# Fitting a nanobody to a helix and loop on MutT

This nanobody covers a helix near the end of its target's sequence, along with the loop leading into it, a surface that mixes charged and hydrophobic side chains. The target is DNA mismatch repair protein MutT from Chloroflexota, possibly a single domain of it. Every structure and binding outcome here is a model's prediction, with nothing measured in an assay.

Target: MAKKSQNNFCSKCGYKLESIHNTQTSEFNCKKCNSTFYLDPKVAAVVIVKKQDKILLVKRSIEPHLGKWSLLSGYVNRGEKVEEAAIREVKEEVHIDVSITELQGVYSGLSPVVIVVFHAVHNSGELSISNEVSDFKWVKNEEIPELPFIYDQEIIKDYLLRIQNN

Starting binder: QVQLVESGGGLVQSGDSLRLSCTASGRIFSDNPNGWYRQAPGKRRELVADIISLERAKYADSVKGRFTISRDNTKDTVYLQMNSLKPEDTAVYYCNALKEGGYKLYWGKGTQVTVSS

Backbone model:
């Protein structure tokens, strides 16, 4: 029998919960105490750091997609403003300070993660690697490589449409 | 060197249907996003319908339920079926595509759709 990361326990009474296959909502009931619980989505900030006609990509040194080029991203902490999470993740991953210039959009519906995409500009600091980033590069808008996450094609297409329409 | 060529536009009456085609003149399409956008006189170019990887399509709210986007990779062609056309649908319709193996966006020259009342 495989170990399950999907085993859930009632946060009120500790009773093991059964999975619910309701495609409209992620809710479940504890059969012992009759409490109803909802599964919260995760929220991540994704940051397109711009410099002239280039954007910043990082090479991942953690899973998922270890060794792949990606946009800077990270989860939003409880109680944290999404704009602040974007700035914090850039600082943690590549050690630069950025300013948010705009919200590009919100991407959801294909995974349990809601993605909030920001544009940002470099203010100060020098790029360096971290435990989560093994390399980095500035890439021209015309030369953006294929990126590995489920929303990346839509995010990059929307980005390219915005800079061409402006 | 890629060219996108739209066809199927024309003058129709309100309530009619049209089918637009967009064909690539070089190897460009496989599972890459393709879409239709439109621009009416004096307005910005806006989304009509877009096929995204993972077989997801998105539509402008104004065309949901009336327009359908589809793709035939054997012909390198993306289609827009436009039903129940309204005068508000009058515009130049452009297709676009991301290049295979990268994210460069190409545009066609457009085809005129005019819907009379």
């Amino acid at each position: 029998m495989a170990k399950k990361s999907q085993n859930n326990f009632c946060s009120k009474c500790g009773y093991k919960l059964e999975s619910i296959h309701n495609t409209q909502t992620s809710e479940f009931n504890c059969k012992k105490c009759n409490s109803t619980f909802y599964l919260d989505p995760k929220v991540a900030a994704v940051v397109i750091v711009k410099k002239q006609d280039k954007i910043l990509l990082v090479k991942r040194s953690i899973e998922p997609h270890l060794g792949k080029w990606s946009l800077l991203s990270g989860y939003v902490n409880r109680g944290e403003k999404v704009e602040e999470a974007a700035i914090r993740e850039v600082k943690e991953e590549v050690h630069i300070d950025v300013s948010i210039t705009e919200l590009q959009g919100v991407y959801s519906g294909l995974s349990p993660v809601v993605i909030v995409v920001f544009h940002a500009v470099h203010n100060s600091g020098e790029l360096s690697i971290s435990n989560e980033v093994s390399d980095f590069k500035w890439v021209k808008n015309e030369e953006i490589p294929e990126l590995p996450f489920i929303y990346d094609q839509e995010i990059i297409k929307d980005y390219l449409l915005r800079i061409q329409n402006n | 060197q890629v060219q996108l060529v739209e066809s199927g536009g024309g003058l129709v009456q309100s309530g009619d249907s049209l089918r637009l085609s967009c064909t690539a003149s070089g190897r460009i399409f496989s599972d890459n996003p393709n879409g239709w956008y439109r621009q009416a006189p004096g307005k910005r170019r806006e989304l009509v319908a877009d096929i995204i990887s993972l077989e997801r399509a998105k539509y402008a709210d104004s065309v949901k339920g009336r327009f359908t986007i589809s793709r035939d990779n054997t012909k390198d062609t993306v289609y827009l079926q436009m039903n129940s056309l309204k005068p508000e649908d009058t515009a130049v319709y452009y297709c676009n595509a991301l290049k295979e193996g990268g994210y460069k966006l190409y545009w066609g020259k457009g085809t005129q759709v005019t819907v009379s009342s």

Numbering is sequential along each chain, with no antibody scheme. Residues mentioned up to 107 are the binder's, and higher ones are the target's. Each mutant is built on and compared with the parent sequence, the best design so far.

## 1. D50K, I52N and S53L

Q: In the binder's CDR2 loop, Asp50 forms a salt bridge with target Lys157, Ile52 rests against Glu154, and Ser53 has no steady partner. Do D50K, I52N and S53L strengthen predicted binding?

A: No, predicted binding weakens sharply, and no reliable complex emerges. Placing lysine opposite Lys157 probably turns attraction into repulsion, though the other substitutions may contribute.

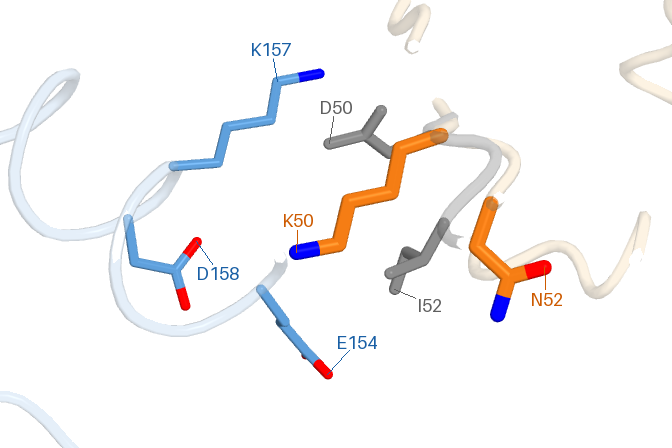
D50K and I52N on the parent's pose near Glu154, Lys157 and Asp158, with old side chains gray, new ones orange and target residues blue. Here and below, any dashes link polar atoms that lie close in one sampled model; the text goes by what most predictions agree on, which may be fewer bonds.

## 2. P33E, I52Y and R56Q

Q: Binder Pro33, in CDR1, touches target Gln153, Ile52 meets Glu154, and Arg56 pairs with Glu154 while leaning on Leu110. Are P33E, I52Y and R56Q likely to make the binder stickier?

A: No, it is predicted to be far less sticky and cannot be placed confidently. A more negative binder may suit this acidic surface poorly.

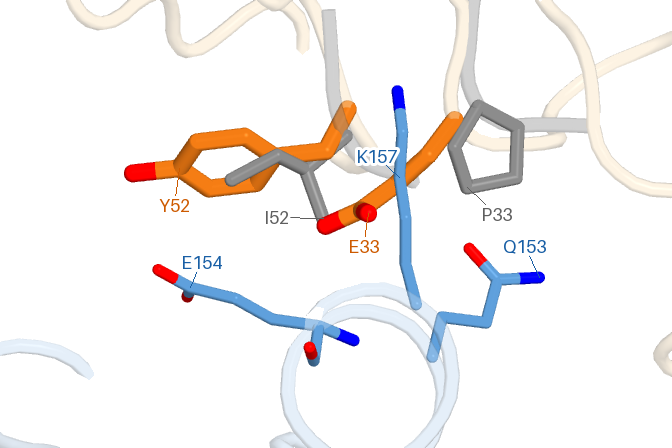
P33E and I52Y near target Gln153, Glu154 and Lys157.

## 3. D50Y

Q: Does D50Y alone, replacing the acid paired with target Lys157, improve predicted affinity?

A: No, predicted affinity drops steeply, leaving no trustworthy pose. Bulky, neutral tyrosine presumably cannot stand in for the salt bridge.

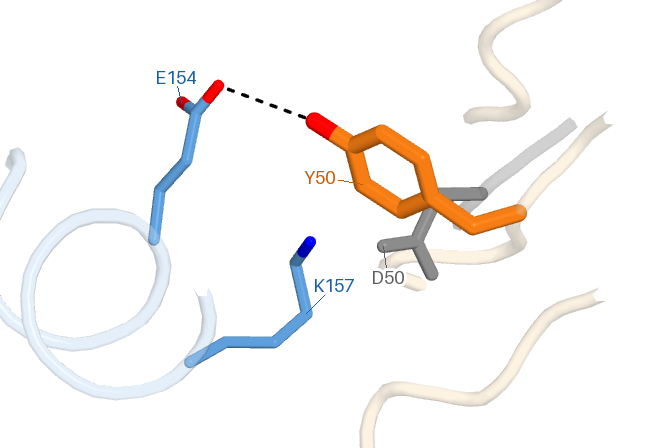
D50Y beside target Glu154 and Lys157.

## 4. N34W, R56F and G102H

Q: Binder Asn34 grazes target Lys157, Arg56 contacts Leu110 and Glu154, and Gly102 in CDR3 brushes Ile144. Following N34W, R56F and G102H, how does the mutant compare with the parent sequence?

A: It is predicted to bind worse. Trp34 still only grazes Lys157, His102 meets Glu143, and Phe56 keeps Leu110. The lost Glu154 salt bridge is one possible cause.

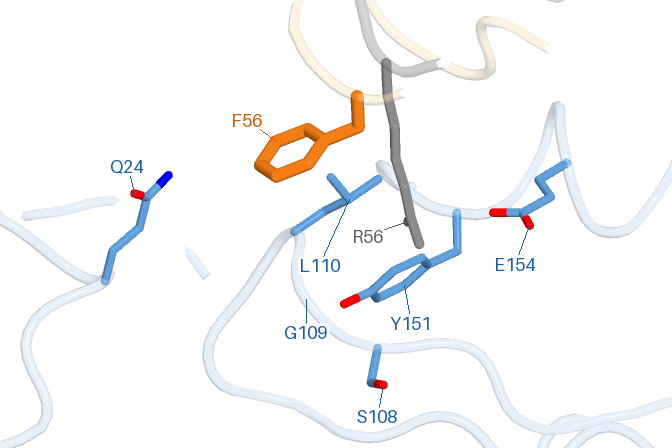
R56F near target Leu110, Tyr151 and Glu154.

## 5. L98E

Q: Binder Leu98, in CDR3, lies against target Lys157. Does L98E push predicted affinity up or down?

A: Far down, with no dependable modelled complex. An acid beside lysine looks attractive, but this site probably needs nonpolar packing against the lysine's hydrocarbon stem.

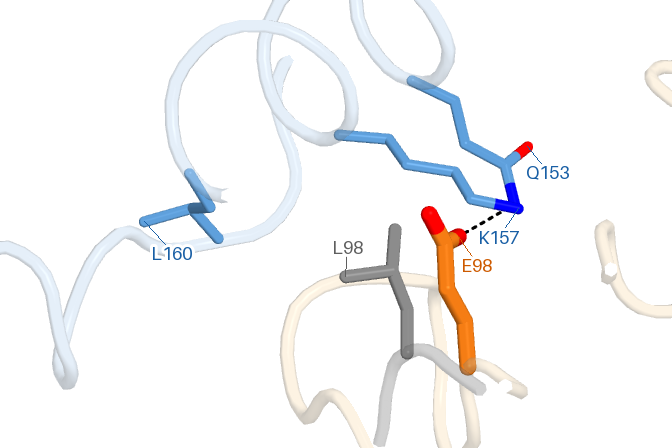
L98E near target Gln153, Lys157 and Leu160.

## 6. L98F

Q: Does L98F, replacing that same leucine against target Lys157, bring about stronger predicted binding?

A: Yes, predicted binding strengthens, and this becomes the parent sequence. Phe98 reaches Gln153, Ile156 and Leu160 as well as Lys157, so the ring appears to fill space along the helix. Elsewhere, binder Arg44 hydrogen-bonds to the Asn165 backbone and Tyr103 reaches Asp152, while Arg56 loses its salt bridge.

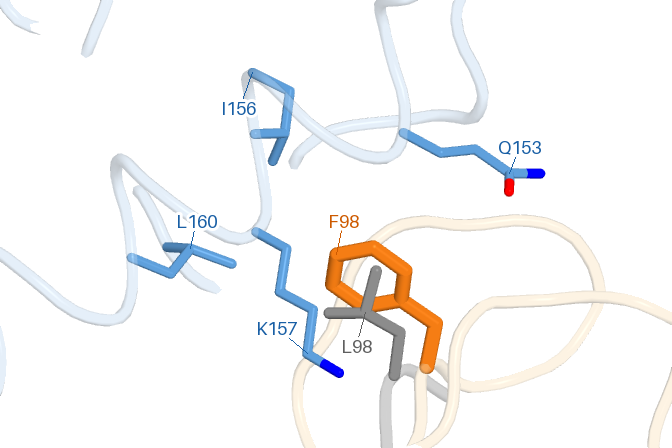
L98F among target Gln153, Ile156, Lys157 and Leu160.

## 7. Y103T

Q: Binder Tyr103, in CDR3, spans the target's loop and helix, touching Ile144, Glu146, Leu147, Asp152, Gln153 and Ile156 and hydrogen-bonding to the Ile144 and Leu147 backbones. Is Y103T likely to make the binder stickier?

A: No, it is predicted to be less sticky. Thr103 manages only a bond to the Ile144 backbone and contact with Ile156. It seems too short to fill the ring's place.

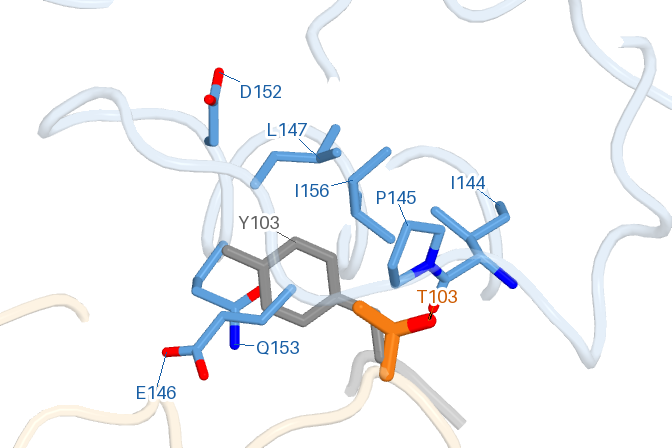
Y103T beside target Ile144, Leu147, Gln153 and Ile156.

## 8. P33S

Q: Binder Pro33 rests on target Gln153. Does P33S improve predicted affinity?

A: No, predicted affinity drops. Ser33 touches and hydrogen-bonds to Lys157, but binder Tyr103 loses its backbone bond with Ile144, Asp50 packs less against Lys157, and Glu100 approaches the target's like-charged Glu146. These shifts may outweigh the new bond.

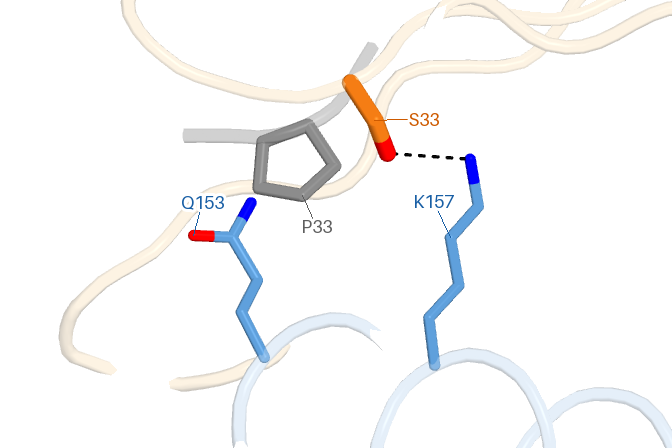
P33S near target Gln153 and Lys157.

## 9. N32L, A57I and G102P

Q: Binder Asn32 hydrogen-bonds to target Gln153, Ala57 has no steady contact, and Gly102 skims Ile144 through Glu146. Following N32L, A57I and G102P, how does binding compare?

A: The mutant is predicted to bind better and becomes the parent sequence. Pro102 sits against Glu143, while Leu32 and Ile57 make no lasting contact. Arg56 regains its Glu154 salt bridge, although Glu100 nears Glu146 and some packing elsewhere loosens. Proline may stiffen CDR3 helpfully, but its effect is not isolated.

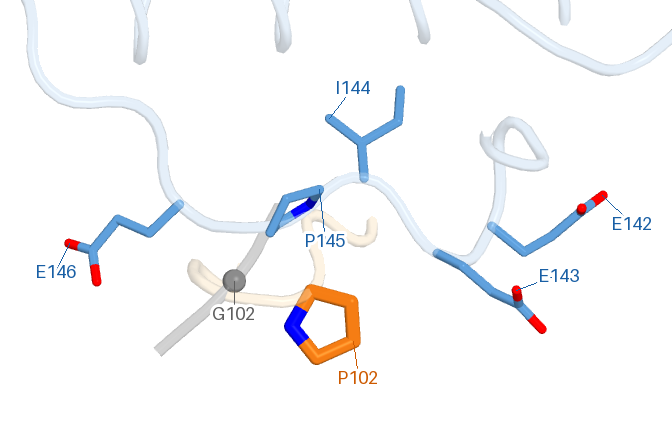
G102P along target Glu142 through Glu146.

## 10. S30D, E55G and E100G

Q: Binder Ser30 and Glu55 lack steady contacts, while Glu100 hydrogen-bonds to target Gln153 and sits near Glu146. Do S30D, E55G and E100G push predicted affinity up or down?

A: Predicted affinity goes up, and all three are kept. Asp30 and Gly55 have no steady partners, Gly100 just brushes Glu146, and binder Leu54 now reaches Leu110 and Ile150. Relief of charge repulsion is a plausible contributor, as is the new packing.

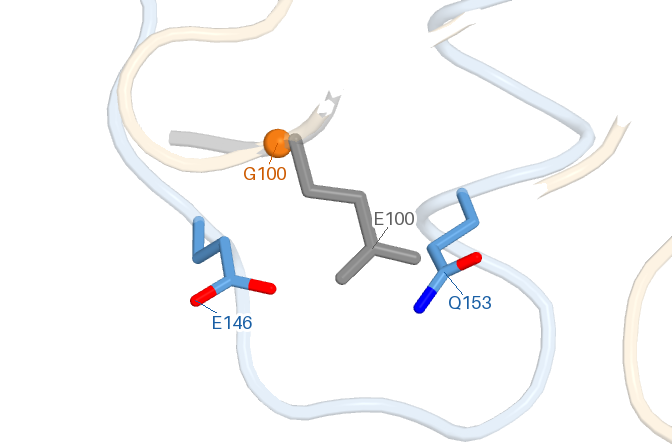
E100G near target Glu146 and Gln153.

## 11. Y103M and L105F

Q: Binder Tyr103 bridges loop and helix, and Leu105 lies along target Lys157, Leu160, Leu161 and Gln164. Do Y103M and L105F strengthen predicted binding?

A: No, predicted binding weakens greatly. Met103 keeps the Ile144 backbone bond but loses the bond to Leu147, and Phe105 retains only Lys157 and Leu161. Binder Asn96 lets go of Lys157, and Trp107 of Leu161 and Gln164, perhaps because the new ring displaces its neighbors.

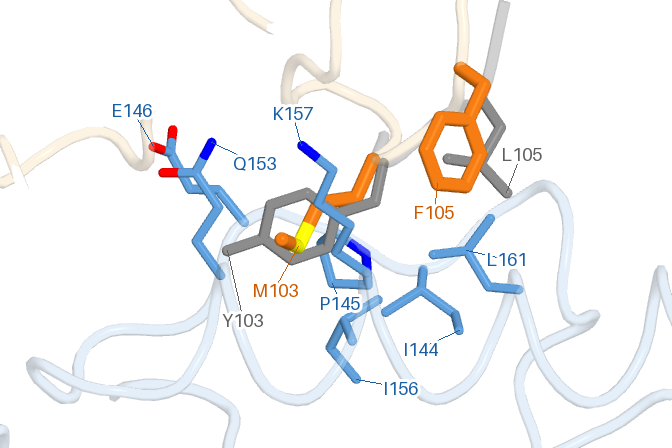
Y103M and L105F with target Ile144, Ile156, Lys157 and Leu161.

## 12. P33S and K104R

Q: Binder Pro33 now only grazes target Gln153 and Lys157, and Lys104 hardly reaches Glu142. Are P33S and K104R likely to make the binder stickier?

A: Yes, it is predicted to be stickier, and both join the parent sequence. Ser33 hydrogen-bonds to Lys157 and Arg104 to the Glu142 backbone. Binder Leu32 gains Gln153, while Lys58 loses its salt bridge with Asp158. P33S alone hurt earlier, so either Arg104 or the changed surroundings may explain the difference.

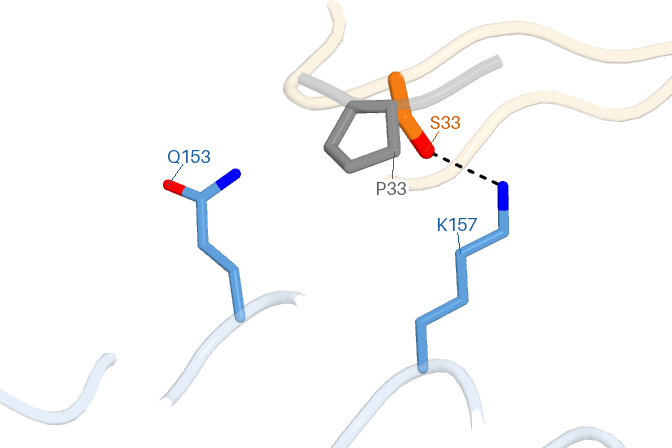
P33S beside target Gln153 and Lys157.

## 13. S33Y, F98S and Y103I

Q: Binder Ser33 bonds to target Lys157, Phe98 covers Gln153, Ile156 and Lys157, and Tyr103 grips the loop. Do S33Y, F98S and Y103I improve predicted affinity?

A: No, predicted affinity plunges, and the pose becomes uncertain. Removing both CDR3 rings probably hollows out the interface, while Tyr33 may crowd Lys157.

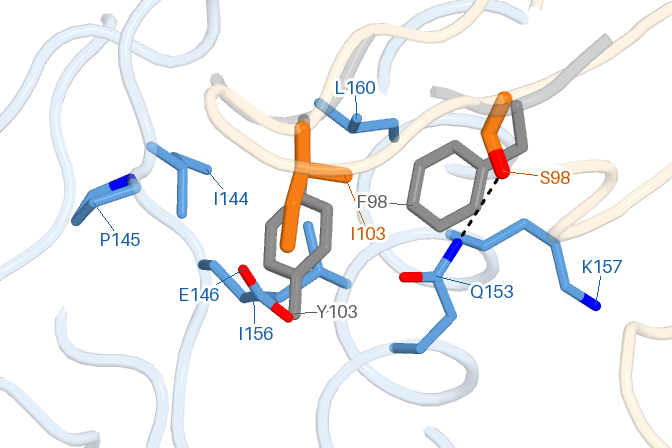
Y103I and F98S near target Ile144, Gln153, Ile156 and Lys157.

## 14. F98W, P102L and L105D

Q: Binder Phe98 and Leu105 lie on the target helix, and Pro102 touches Glu143. Following F98W, P102L and L105D, how does the mutant compare?

A: It is predicted to bind far worse, with no credible placement. Aspartate would likely be costly against Leu160 and Leu161, and tryptophan may be oversized, but neither was tested alone.

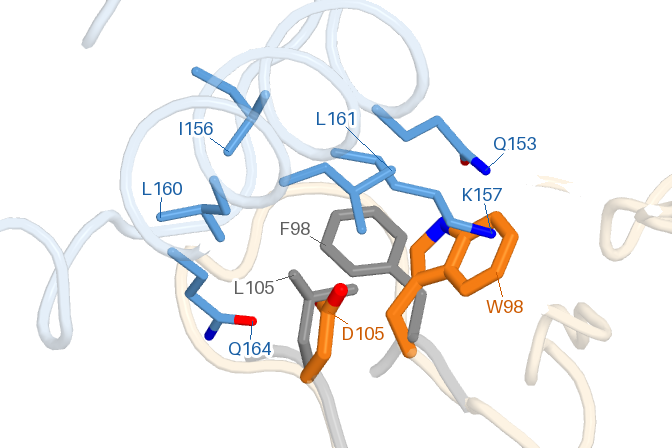
F98W and L105D on the parent's pose near target Lys157, Leu160 and Leu161.

## 15. L54S

Q: Binder Leu54, in CDR2, touches target Ile150. Does L54S push predicted affinity up or down?

A: Neither, it seems: predicted affinity is about the same, and the parent sequence stays. Ser54 has no steady contact and Phe98 slips off Ile156, suggesting that the Ile150 contact adds little.

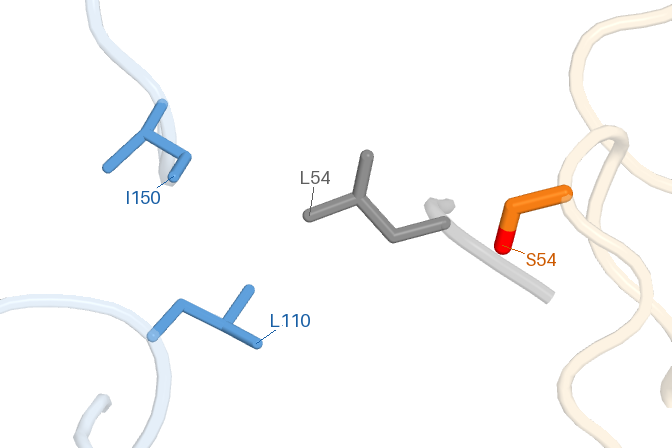
L54S near target Leu110 and Ile150.

## 16. S53P, P102S and L105I

Q: Binder Ser53 meets target Gln153, Pro102 meets Glu143, and Leu105 stretches from Lys157 to Gln164. Do S53P, P102S and L105I bring about stronger predicted binding?

A: No, predicted binding is much weaker. Pro53 adds Glu154, but Ser102 merely skims the loop, Ile105 keeps only Leu160 and Leu161, and Arg104 loses its Glu142 bond. A looser CDR3 fit may be responsible.

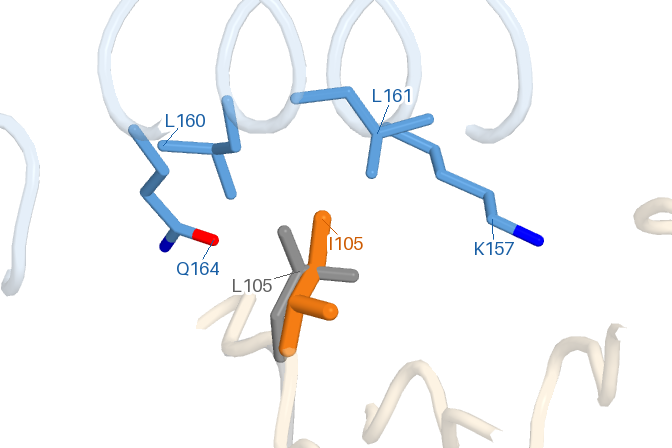
L105I beside target Lys157, Leu160, Leu161 and Gln164.

## 17. D50N, L54I and F98V

Q: Binder Asp50 pairs with target Lys157, Leu54 touches Ile150, and Phe98 covers Gln153, Ile156 and Lys157. Are D50N, L54I and F98V likely to make the binder stickier?

A: No, it is predicted to be far less sticky. Asn50 offers Lys157 a neutral hydrogen bond, Ile54 shifts to Leu110, and Val98 reaches only Lys157. Lost charge pairing and thinner packing probably outweigh new contacts nearby.

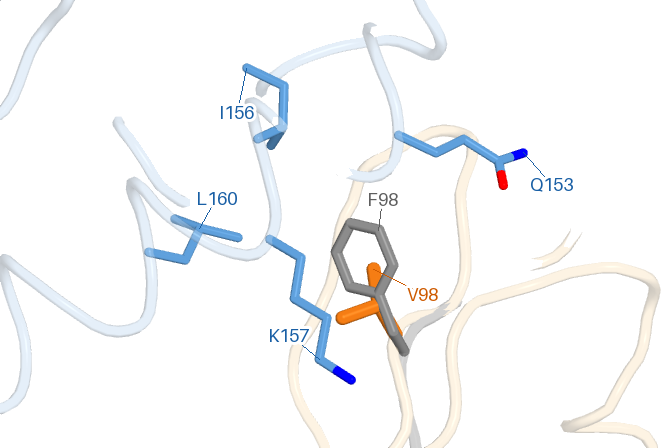
F98V among target Gln153, Ile156, Lys157 and Leu160.

## 18. D50E, I52N and F98A

Q: Binder Asp50 and Phe98 both engage target Lys157, while Ile52 grazes Glu154. Do D50E, I52N and F98A improve predicted affinity?

A: No, predicted affinity falls sharply. Glu50 keeps the salt bridge but approaches acidic Glu154 and Asp158. Asn52 settles against Glu154, Ala98 touches only Lys157, and Arg56 leaves Leu110 and Glu154. Repulsion and the missing ring could both matter.

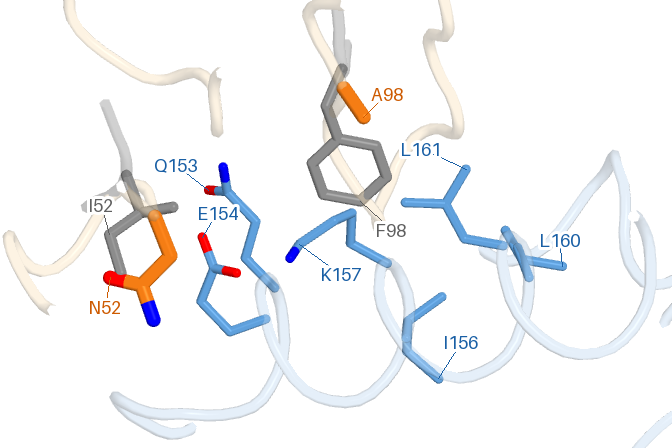
F98A and I52N near target Gln153, Glu154, Ile156 and Lys157.

## What this target wants

Mutant 12 is the best design, with a confidently modelled interface and far stronger predicted binding than the start. It carries S30D, N32L, P33S, E55G, A57I, L98F, E100G, G102P and K104R.

Final binder: QVQLVESGGGLVQSGDSLRLSCTASGRIFDDLSNGWYRQAPGKRRELVADIISLGRIKYADSVKGRFTISRDNTKDTVYLQMNSLKPEDTAVYYCNAFKGGPYRLYWGKGTQVTVSS

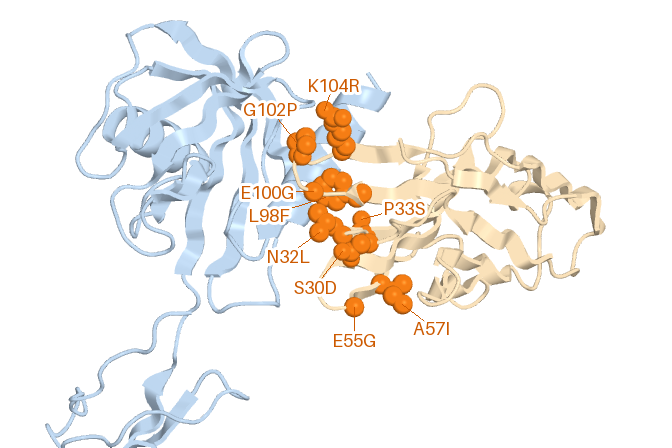
The final complex, with the target pale blue, the binder pale orange and substituted side chains as orange spheres.

The predictions favor a binder that surrounds target Lys157, with a short acid at position 50, hydrogen bonds from Asn96 and, in the final context, Ser33, and nonpolar packing from Phe98. That phenylalanine is the only substitution shown to help on its own.

They also favor tyrosine at binder position 103 to join the target's loop and helix, and leucine at 105 against Leu160 and Leu161, with framework Tyr37 and Trp107 also covering Leu161. Near the target's acidic loop, Gly100, Pro102 and Arg104 each belong to improved mutants, though always alongside other substitutions. Position 54 appears tolerant.

The predictions argue against replacing Asp50, putting acids or small side chains at 98, trading away Tyr103, or changing the shape or charge of Leu105. They also suggest keeping binder acids away from target Glu146, Glu154 and Asp158.